# Side-chain replacements in a minibinder against a VapC toxin

The target was a VapC family toxin from a type II toxin-antitoxin system of Aquificota. Its binding site was mostly helical, with hydrophobic side chains lying among charged and polar ones.

Target sequence: MKVLDTSVVFRLFDENAEHDLKEEIKQILFNERIFIPCEVIVELSYLLRTRLKKSKPEVVEIVSWLFLRENVELEPECLSALSLWKNSTLDKLVDALIIVKSKKRNCLLVTLDEEMFKVYSEI

The starting binder had 66 residues in three helices: SEELEARIAAVFASFSKSVKELFLSFLEDFEEYLEAKLEEEDDPEERSMLAEARAYVKVLKRLLAQ

A model of the two together, with the target as the first chain:
Amino acid sequence: MKVLDTSVVFRLFDENAEHDLKEEIKQILFNERIFIPCEVIVELSYLLRTRLKKSKPEVVEIVSWLFLRENVELEPECLSALSLWKNSTLDKLVDALIIVKSKKRNCLLVTLDEEMFKVYSEI
Amino acid sequence: SEELEARIAAVFASFSKSVKELFLSFLEDFEEYLEAKLEEEDDPEERSMLAEARAYVKVLKRLLAQ
């Protein structure tokens, strides 16, 4: 089983990356058993939003497409965070992940961010 | 698997035009790469893996076009 970091996964979207390298990464995605940490998905979402100008729904679509195959494993907290993020006014996926982790651990969320406080309180 | 293809097709139908175009380009580039690798590769096991990937890419392209 291989773990892909952000530099590998985001290379698929980098116009300046060497063409053969992008295709070799696709071969890994299609042929091998893969684990993608939440940290990588959070960072990928930021890069897709800021560099490729994708909307929140489009980022969720891209993530869901890249990792459709059963050979790709995501953390349950990341899947929950993507769903919460898509259905909320939160700007950043990382904020949704913090809320999900706080709820899972039965922790009180301490935040100065009004939107995080609202979303945390509603779920 | 017919059920899996139906689920994938439903997901693709919900995608925005720009995301569909991105994935079509992604798949077309990968298909071209796999075809080129198959012309060079002599090892039966490697050829089998490349051919399986190519077959899957063709299925995904068909589902994306629906």

All structures and binding outcomes described here were predicted computationally, not measured.

Initially, binder helix 2 ran across target Phe13, Ile62, Trp65 and Phe30. Helix 1 met target Trp65 and Leu68, while helix 3 met target Phe30, Asn31 and Arg69. Each new design was made from, and compared with, the best so far, called the working design.

## V19I and L22A

With V19I and L22A, predicted binding fell sharply. In binder helix 2, Val19 had rested against target Glu58, Glu61 and Ile62, and Leu22 against target Phe13 and Ile62. The variant could not be placed reliably. Crowding by isoleucine or lost packing with alanine could have been responsible.

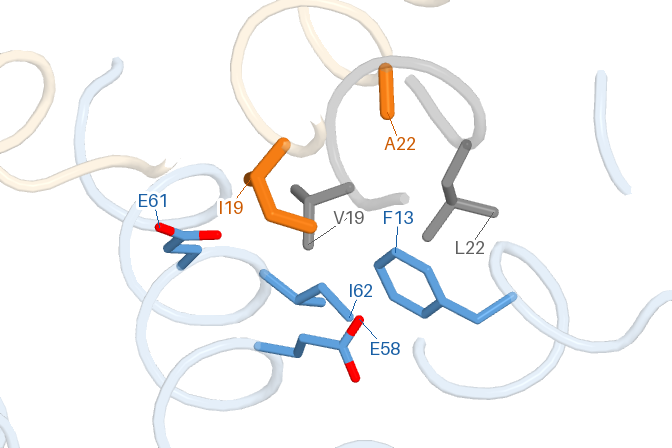
V19I and L22A near target Phe13, Glu58, Glu61 and Ile62, with old side chains gray, new ones orange and target residues blue. Only one of the repeated predictions is pictured each time, with dashes for its possible hydrogen bonds; the discussion ignores those that don't recur across predictions.

## V11E

The V11E design ranked far below the working design in expected binding. Binder Val11, in helix 1, had only grazed target Ser64. So slight a contact did not explain the loss, and no dependable complex emerged.

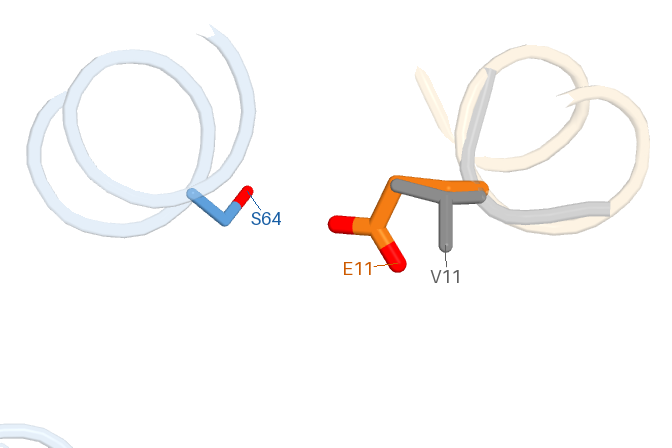
V11E overlaid on the earlier pose, beside target Ser64.

## Y33R

The Y33R variant was predicted to bind much less tightly. Binder Tyr33, in helix 2, had lain against target Glu23. Although arginine can pair with glutamate, the variant found no convincing position, suggesting that charge could not substitute for the ring.

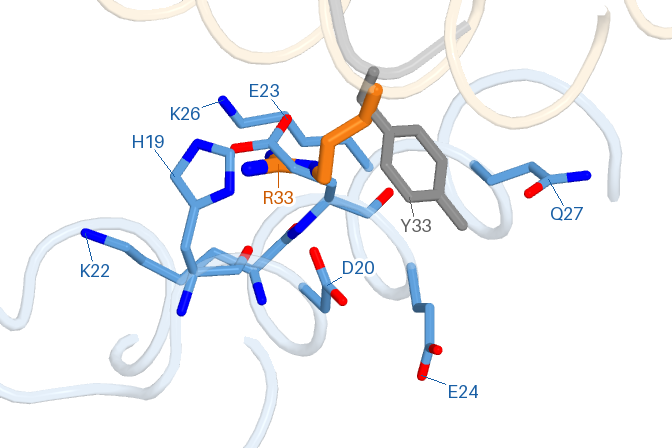
Y33R overlaid on the earlier pose, near target His19, Glu23, Lys26 and Gln27.

## L27I and F30E

Together, L27I and F30E made computed binding much weaker. In binder helix 2, Leu27 had touched target Trp65, while Phe30 had covered target Lys26, Gln27 and Phe30. The new placement was uncertain. Exchanging a well-packed ring for a charge was plausibly costly, but neither replacement was tested alone.

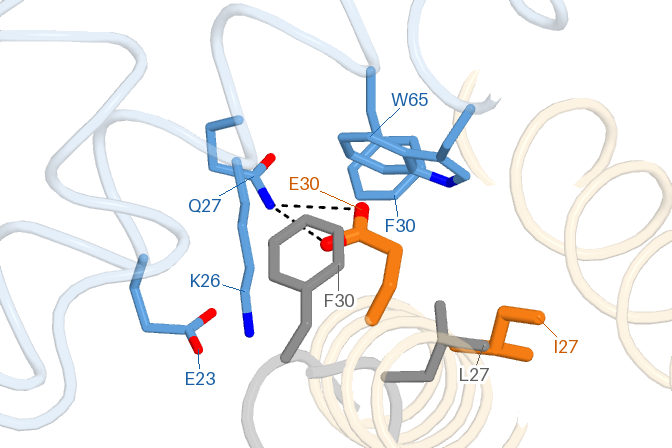
L27I and F30E with target Glu23, Lys26, Gln27, Phe30 and Trp65.

## I8D

After I8D, modelled binding declined. Binder Ile8, in helix 1, had brushed target Leu68, whereas aspartate brushed target Trp65. Despite gains elsewhere, binder Phe12, Phe26 and Tyr56 lost their packing against target Leu68, Trp65 and Arg69, respectively. A charge beside this hydrophobic patch may have shifted the fit.

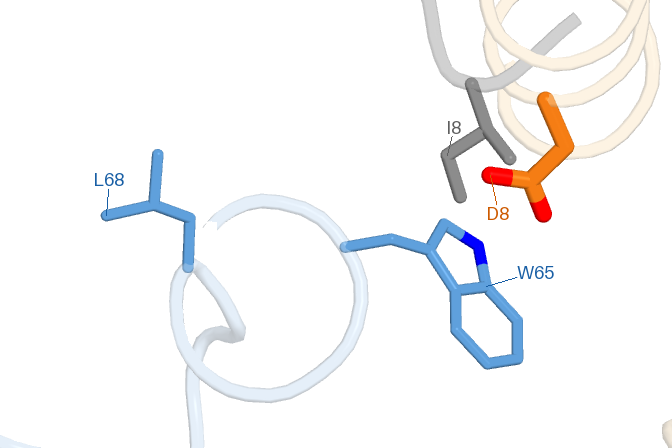
I8D beside target Trp65 and Leu68.

## S18T and L50Y

With S18T and L50Y, the binder ranked far lower in predicted affinity. Binder Ser18 (helix 2) had hydrogen-bonded to target Glu58, and binder Leu50 (helix 3) had scarcely reached target Gln27. Both replacements added bulk, but without a trustworthy structure the cause remained open.

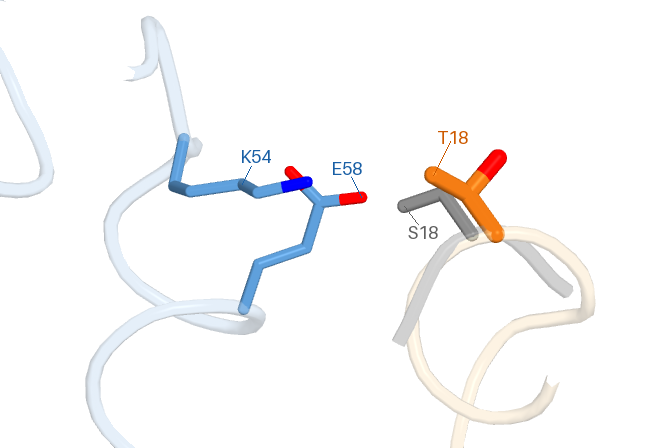
S18T overlaid on the earlier pose, near target Lys54 and Glu58.

## A6E and V19A

The design carrying A6E and V19A was expected to bind far more weakly, and its placement was unresolved. Binder Ala6, in helix 1, had made no lasting target contact. Shortening binder Val19 may have sacrificed packing against target Glu58, Glu61 and Ile62, though the added charge could also have contributed.

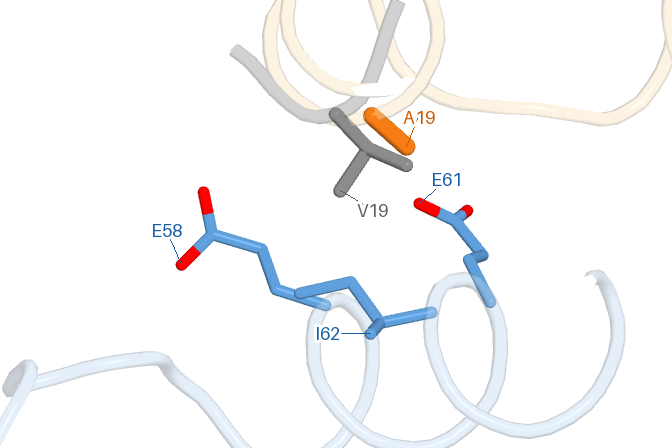
V19A with target Glu58, Glu61 and Ile62.

## F26N and Y56N

F26N with Y56N greatly weakened predicted binding. Binder Phe26 (helix 2) had nestled among target Leu12, Lys26, Phe30 and Trp65, and binder Tyr56 (helix 3) against target Phe30 and Arg69. No reliable complex formed in the model, perhaps because small polar amides could not fill the space left by the rings.

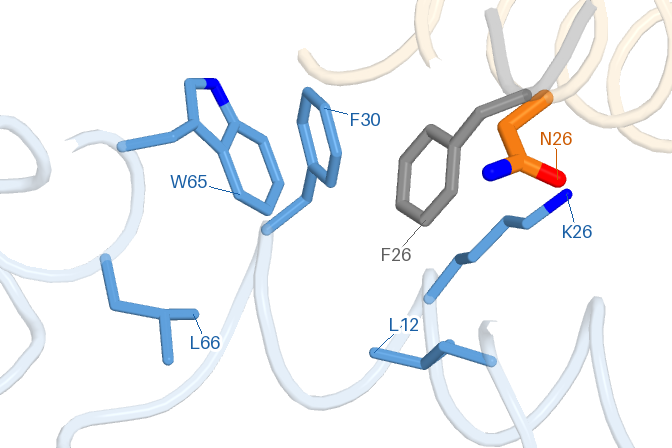
F26N among target Leu12, Lys26, Phe30, Trp65 and Leu66.

## F23L and Y33Q

Following F23L and Y33Q, both in helix 2, computed binding decreased. Binder Phe23 had contacted target Ile62 and Trp65, but leucine reached only the latter. Binder Gln33 still met target Glu23 and added a hydrogen bond to target His19, while binder Ser18 switched its hydrogen bond from target Glu58 to Lys54. The new contacts apparently did not repay those lost.

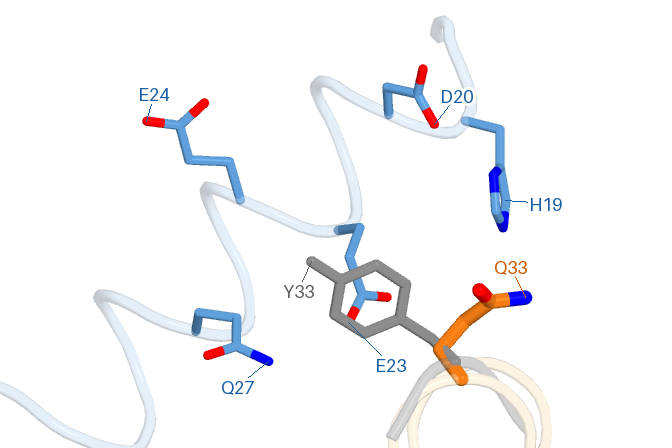
Y33Q near target His19, Glu23 and Gln27.

## L27Y

With L27Y, the binder ranked far above the working design in predicted binding. Binder Leu27 had simply leaned on target Trp65. Tyrosine hydrogen-bonded to that residue and reached target Phe30, so a longer ring with a polar tip seemed to suit this aromatic pair. Binder Val11 and Phe23 also gained packing against target Leu68 and Phe13, respectively. This became the working design.

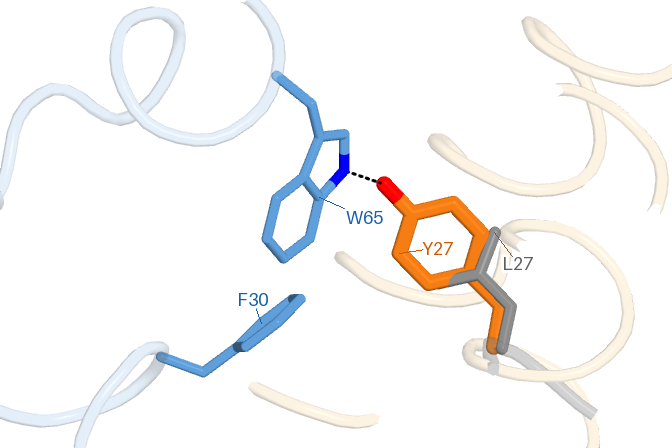
L27Y with target Phe30 and Trp65.

## L4D and Y27R

The variant with L4D and Y27R was modelled as binding far less tightly, with no settled position. Binder Leu4, in helix 1, had touched target Glu70, which aspartate might repel. Arginine removed the binder ring that had engaged target Phe30 and Trp65. Either change could have mattered.

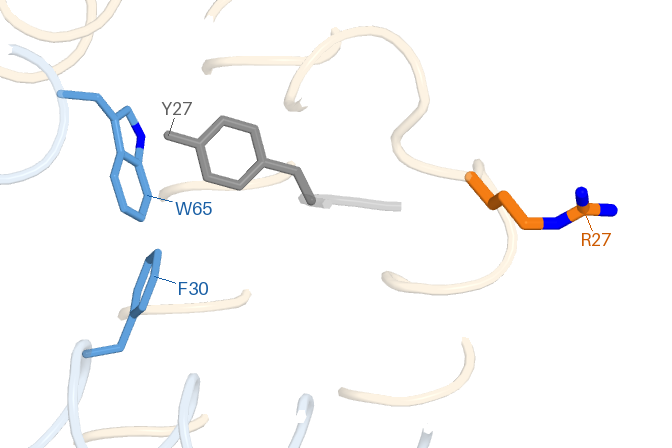
Y27R overlaid on the earlier pose, beside target Phe30 and Trp65.

## F26V

F26V made expected binding much weaker, and no credible arrangement was found. Valine kept binder position 26 hydrophobic but was probably too short to span target Leu12, Lys26, Phe30 and Trp65. This single replacement suggested that size and shape mattered here.

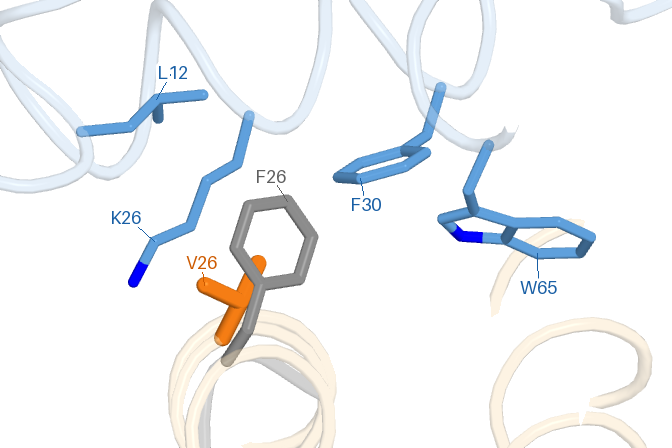
F26V among target Leu12, Lys26, Phe30 and Trp65.

## S48R and Y56E

After S48R and Y56E, both in helix 3, predicted binding rose. Binder position 48 made no persistent target contact before or after. Binder Glu56 still lay against target Phe30 and turned the packing on target Arg69 into a salt bridge. Binder Glu46 and the Met49 backbone gained hydrogen bonds to target Gln27 and Asn31, respectively, although binder Phe26 and Tyr27 lost their packing against target Phe30.

Charge pairing was a plausible explanation, but the replacements were not separated. Both joined L27Y in the working design.

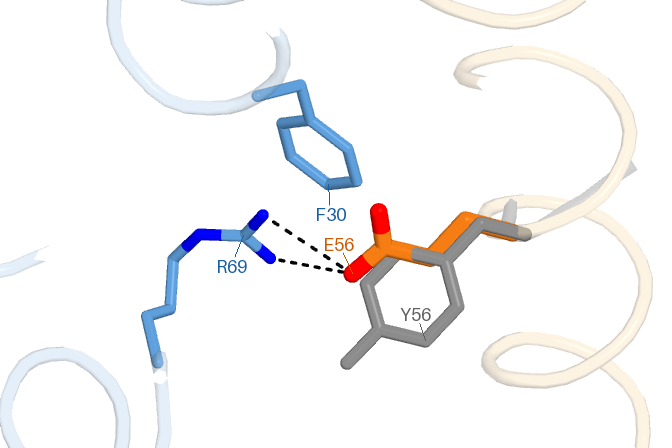
Y56E beside target Phe30 and Arg69.

## F26E

The F26E design ranked far below the new working design in computed affinity. Binder Glu26 formed salt bridges with target Lys22 and Lys26, but gave up the ring's contacts with target Leu12 and Trp65 and approached the like charge of target Glu23. The ion pairs apparently could not replace hydrophobic packing.

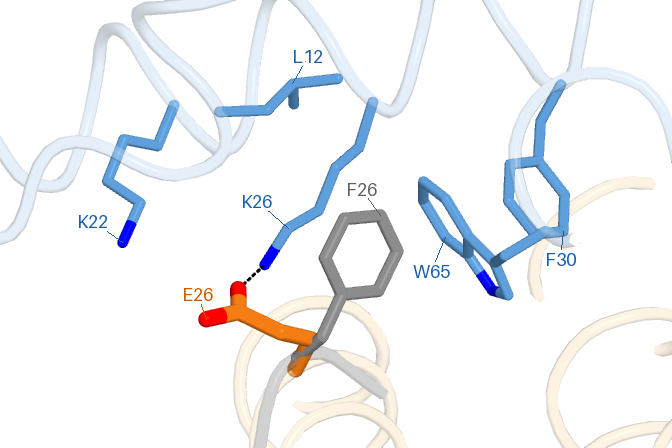
F26E among target Leu12, Lys22, Lys26, Phe30 and Trp65.

## S14G

The S14G variant was predicted to bind about as tightly as the working design. Serine and glycine alike, at the end of binder helix 1, only skimmed target Glu61, so the hydroxyl seemed dispensable. The replacement was not kept.

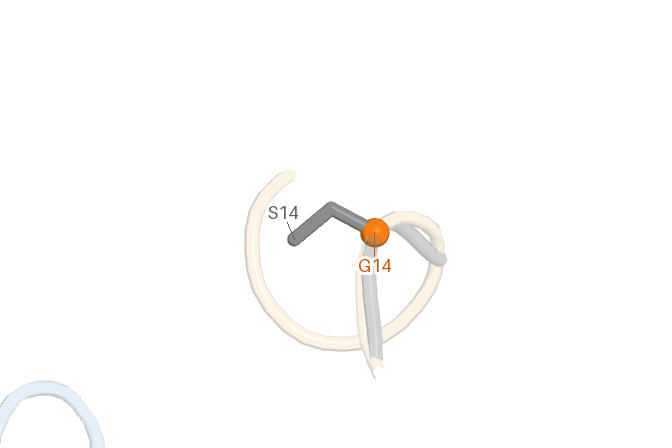
S14G, with no target residue close enough to be drawn.

## Y33E

Y33E weakened modelled binding greatly. Binder Tyr33 had rested on target Glu23 and hydrogen-bonded to target Gln27. Glutamate traded that bond for one to target His19 and a salt bridge with target Lys26, but set a negative charge beside target Glu23. Backbone hydrogen bonds to the target from binder Phe26 and Phe30 also disappeared. Repulsion and loss of the ring may have outweighed the gains.

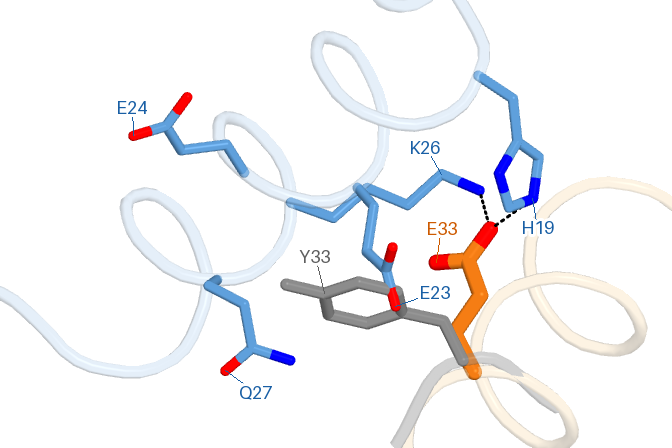
Y33E near target His19, Glu23, Lys26 and Gln27.

## F23V and F30M

With F23V and F30M, predicted binding dropped steeply. Binder Val23 retained target Trp65 but no longer reached target Phe13 or Ile62. Binder Met30 retained target Phe30 but lost target Lys26, Gln27 and the backbone hydrogen bond to target Glu23. Reduced coverage probably hurt, though each replacement's share was unknown.

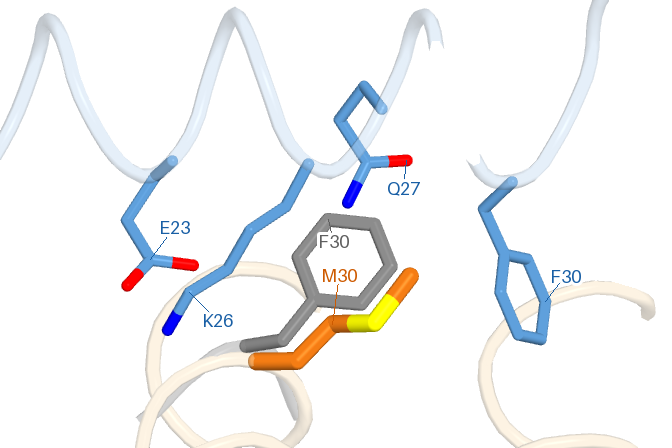
F30M with target Glu23, Lys26, Gln27 and Phe30.

## L4E and A13S

The design with L4E and A13S, both in helix 1, ranked alongside the working design in expected binding. Binder Glu4 replaced packing on target Glu70 with a nearby like charge, while binder position 13 remained without a stable partner. A new hydrogen bond from binder Arg7 to the backbone of target Leu68 may have helped offset the cost. Neither replacement was kept.

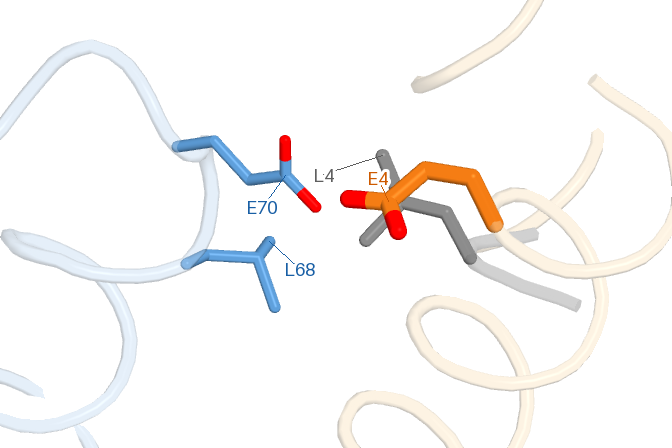
L4E near target Leu68 and Glu70.

## V19T

The V19T variant was computed to bind about as tightly as the working design. Threonine, similar to valine in shape, lost packing against target Glu58 and Ile62 but stayed against target Glu61 and hydrogen-bonded to it. The exchange appeared even, and binder Val19 was retained.

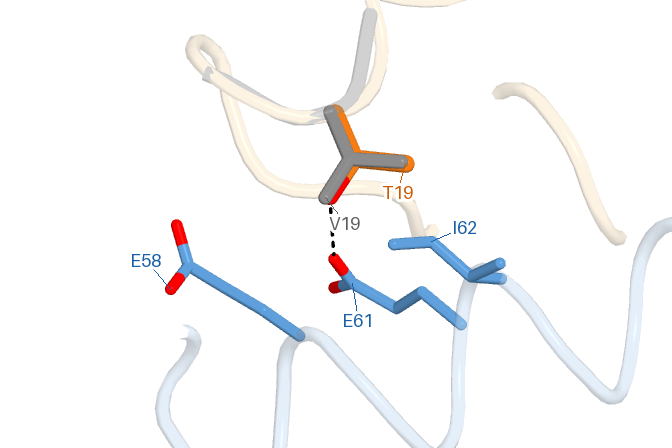
V19T with target Glu58, Glu61 and Ile62.

## The final design

The best design carried L27Y, S48R and Y56E. Its interface was modelled with confidence, and its predicted binding far exceeded that of the start.

Final sequence: SEELEARIAAVFASFSKSVKELFLSFYEDFEEYLEAKLEEEDDPEERRMLAEARAEVKVLKRLLAQ

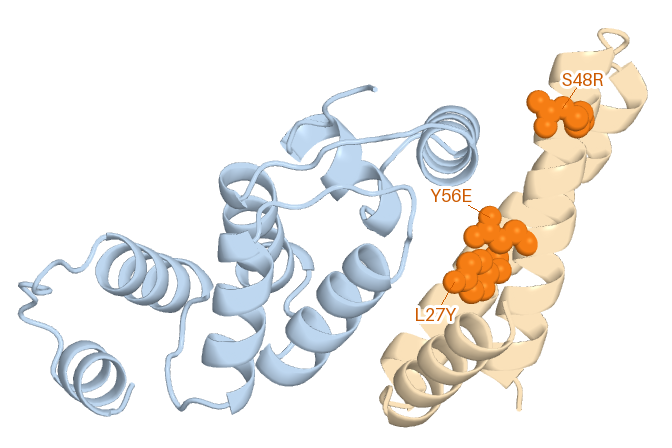
The final complex, with the target pale blue, the binder pale orange, and L27Y, S48R and Y56E as orange spheres.

## What the target wanted from a binder

The predictions favored an aromatic face on binder helix 2. Binder Phe26 covered target Leu12, Lys26 and Trp65, and neither valine nor glutamate could stand in. Binder position 27 favored tyrosine, hydrogen-bonded to target Trp65, and position 33 favored tyrosine over either charge. Binder Phe23 and Phe30 also seemed to need their rings, and Leu22 its bulk, although these were changed only in pairs.

Around this core, the predictions favored polar partners, notably binder Glu56 opposite target Arg69, tested only together with binder Arg48. Binder position 19 accepted a small branched side chain, valine or threonine, and positions 4, 13 and 14 allowed some variation.

The predictions disfavored acidic residues at binder positions 8 and 11, whose hydrophobic side chains finally lay against target Leu68. They also disfavored shrinking or charging the rings of helix 2, even when new hydrogen bonds or salt bridges appeared.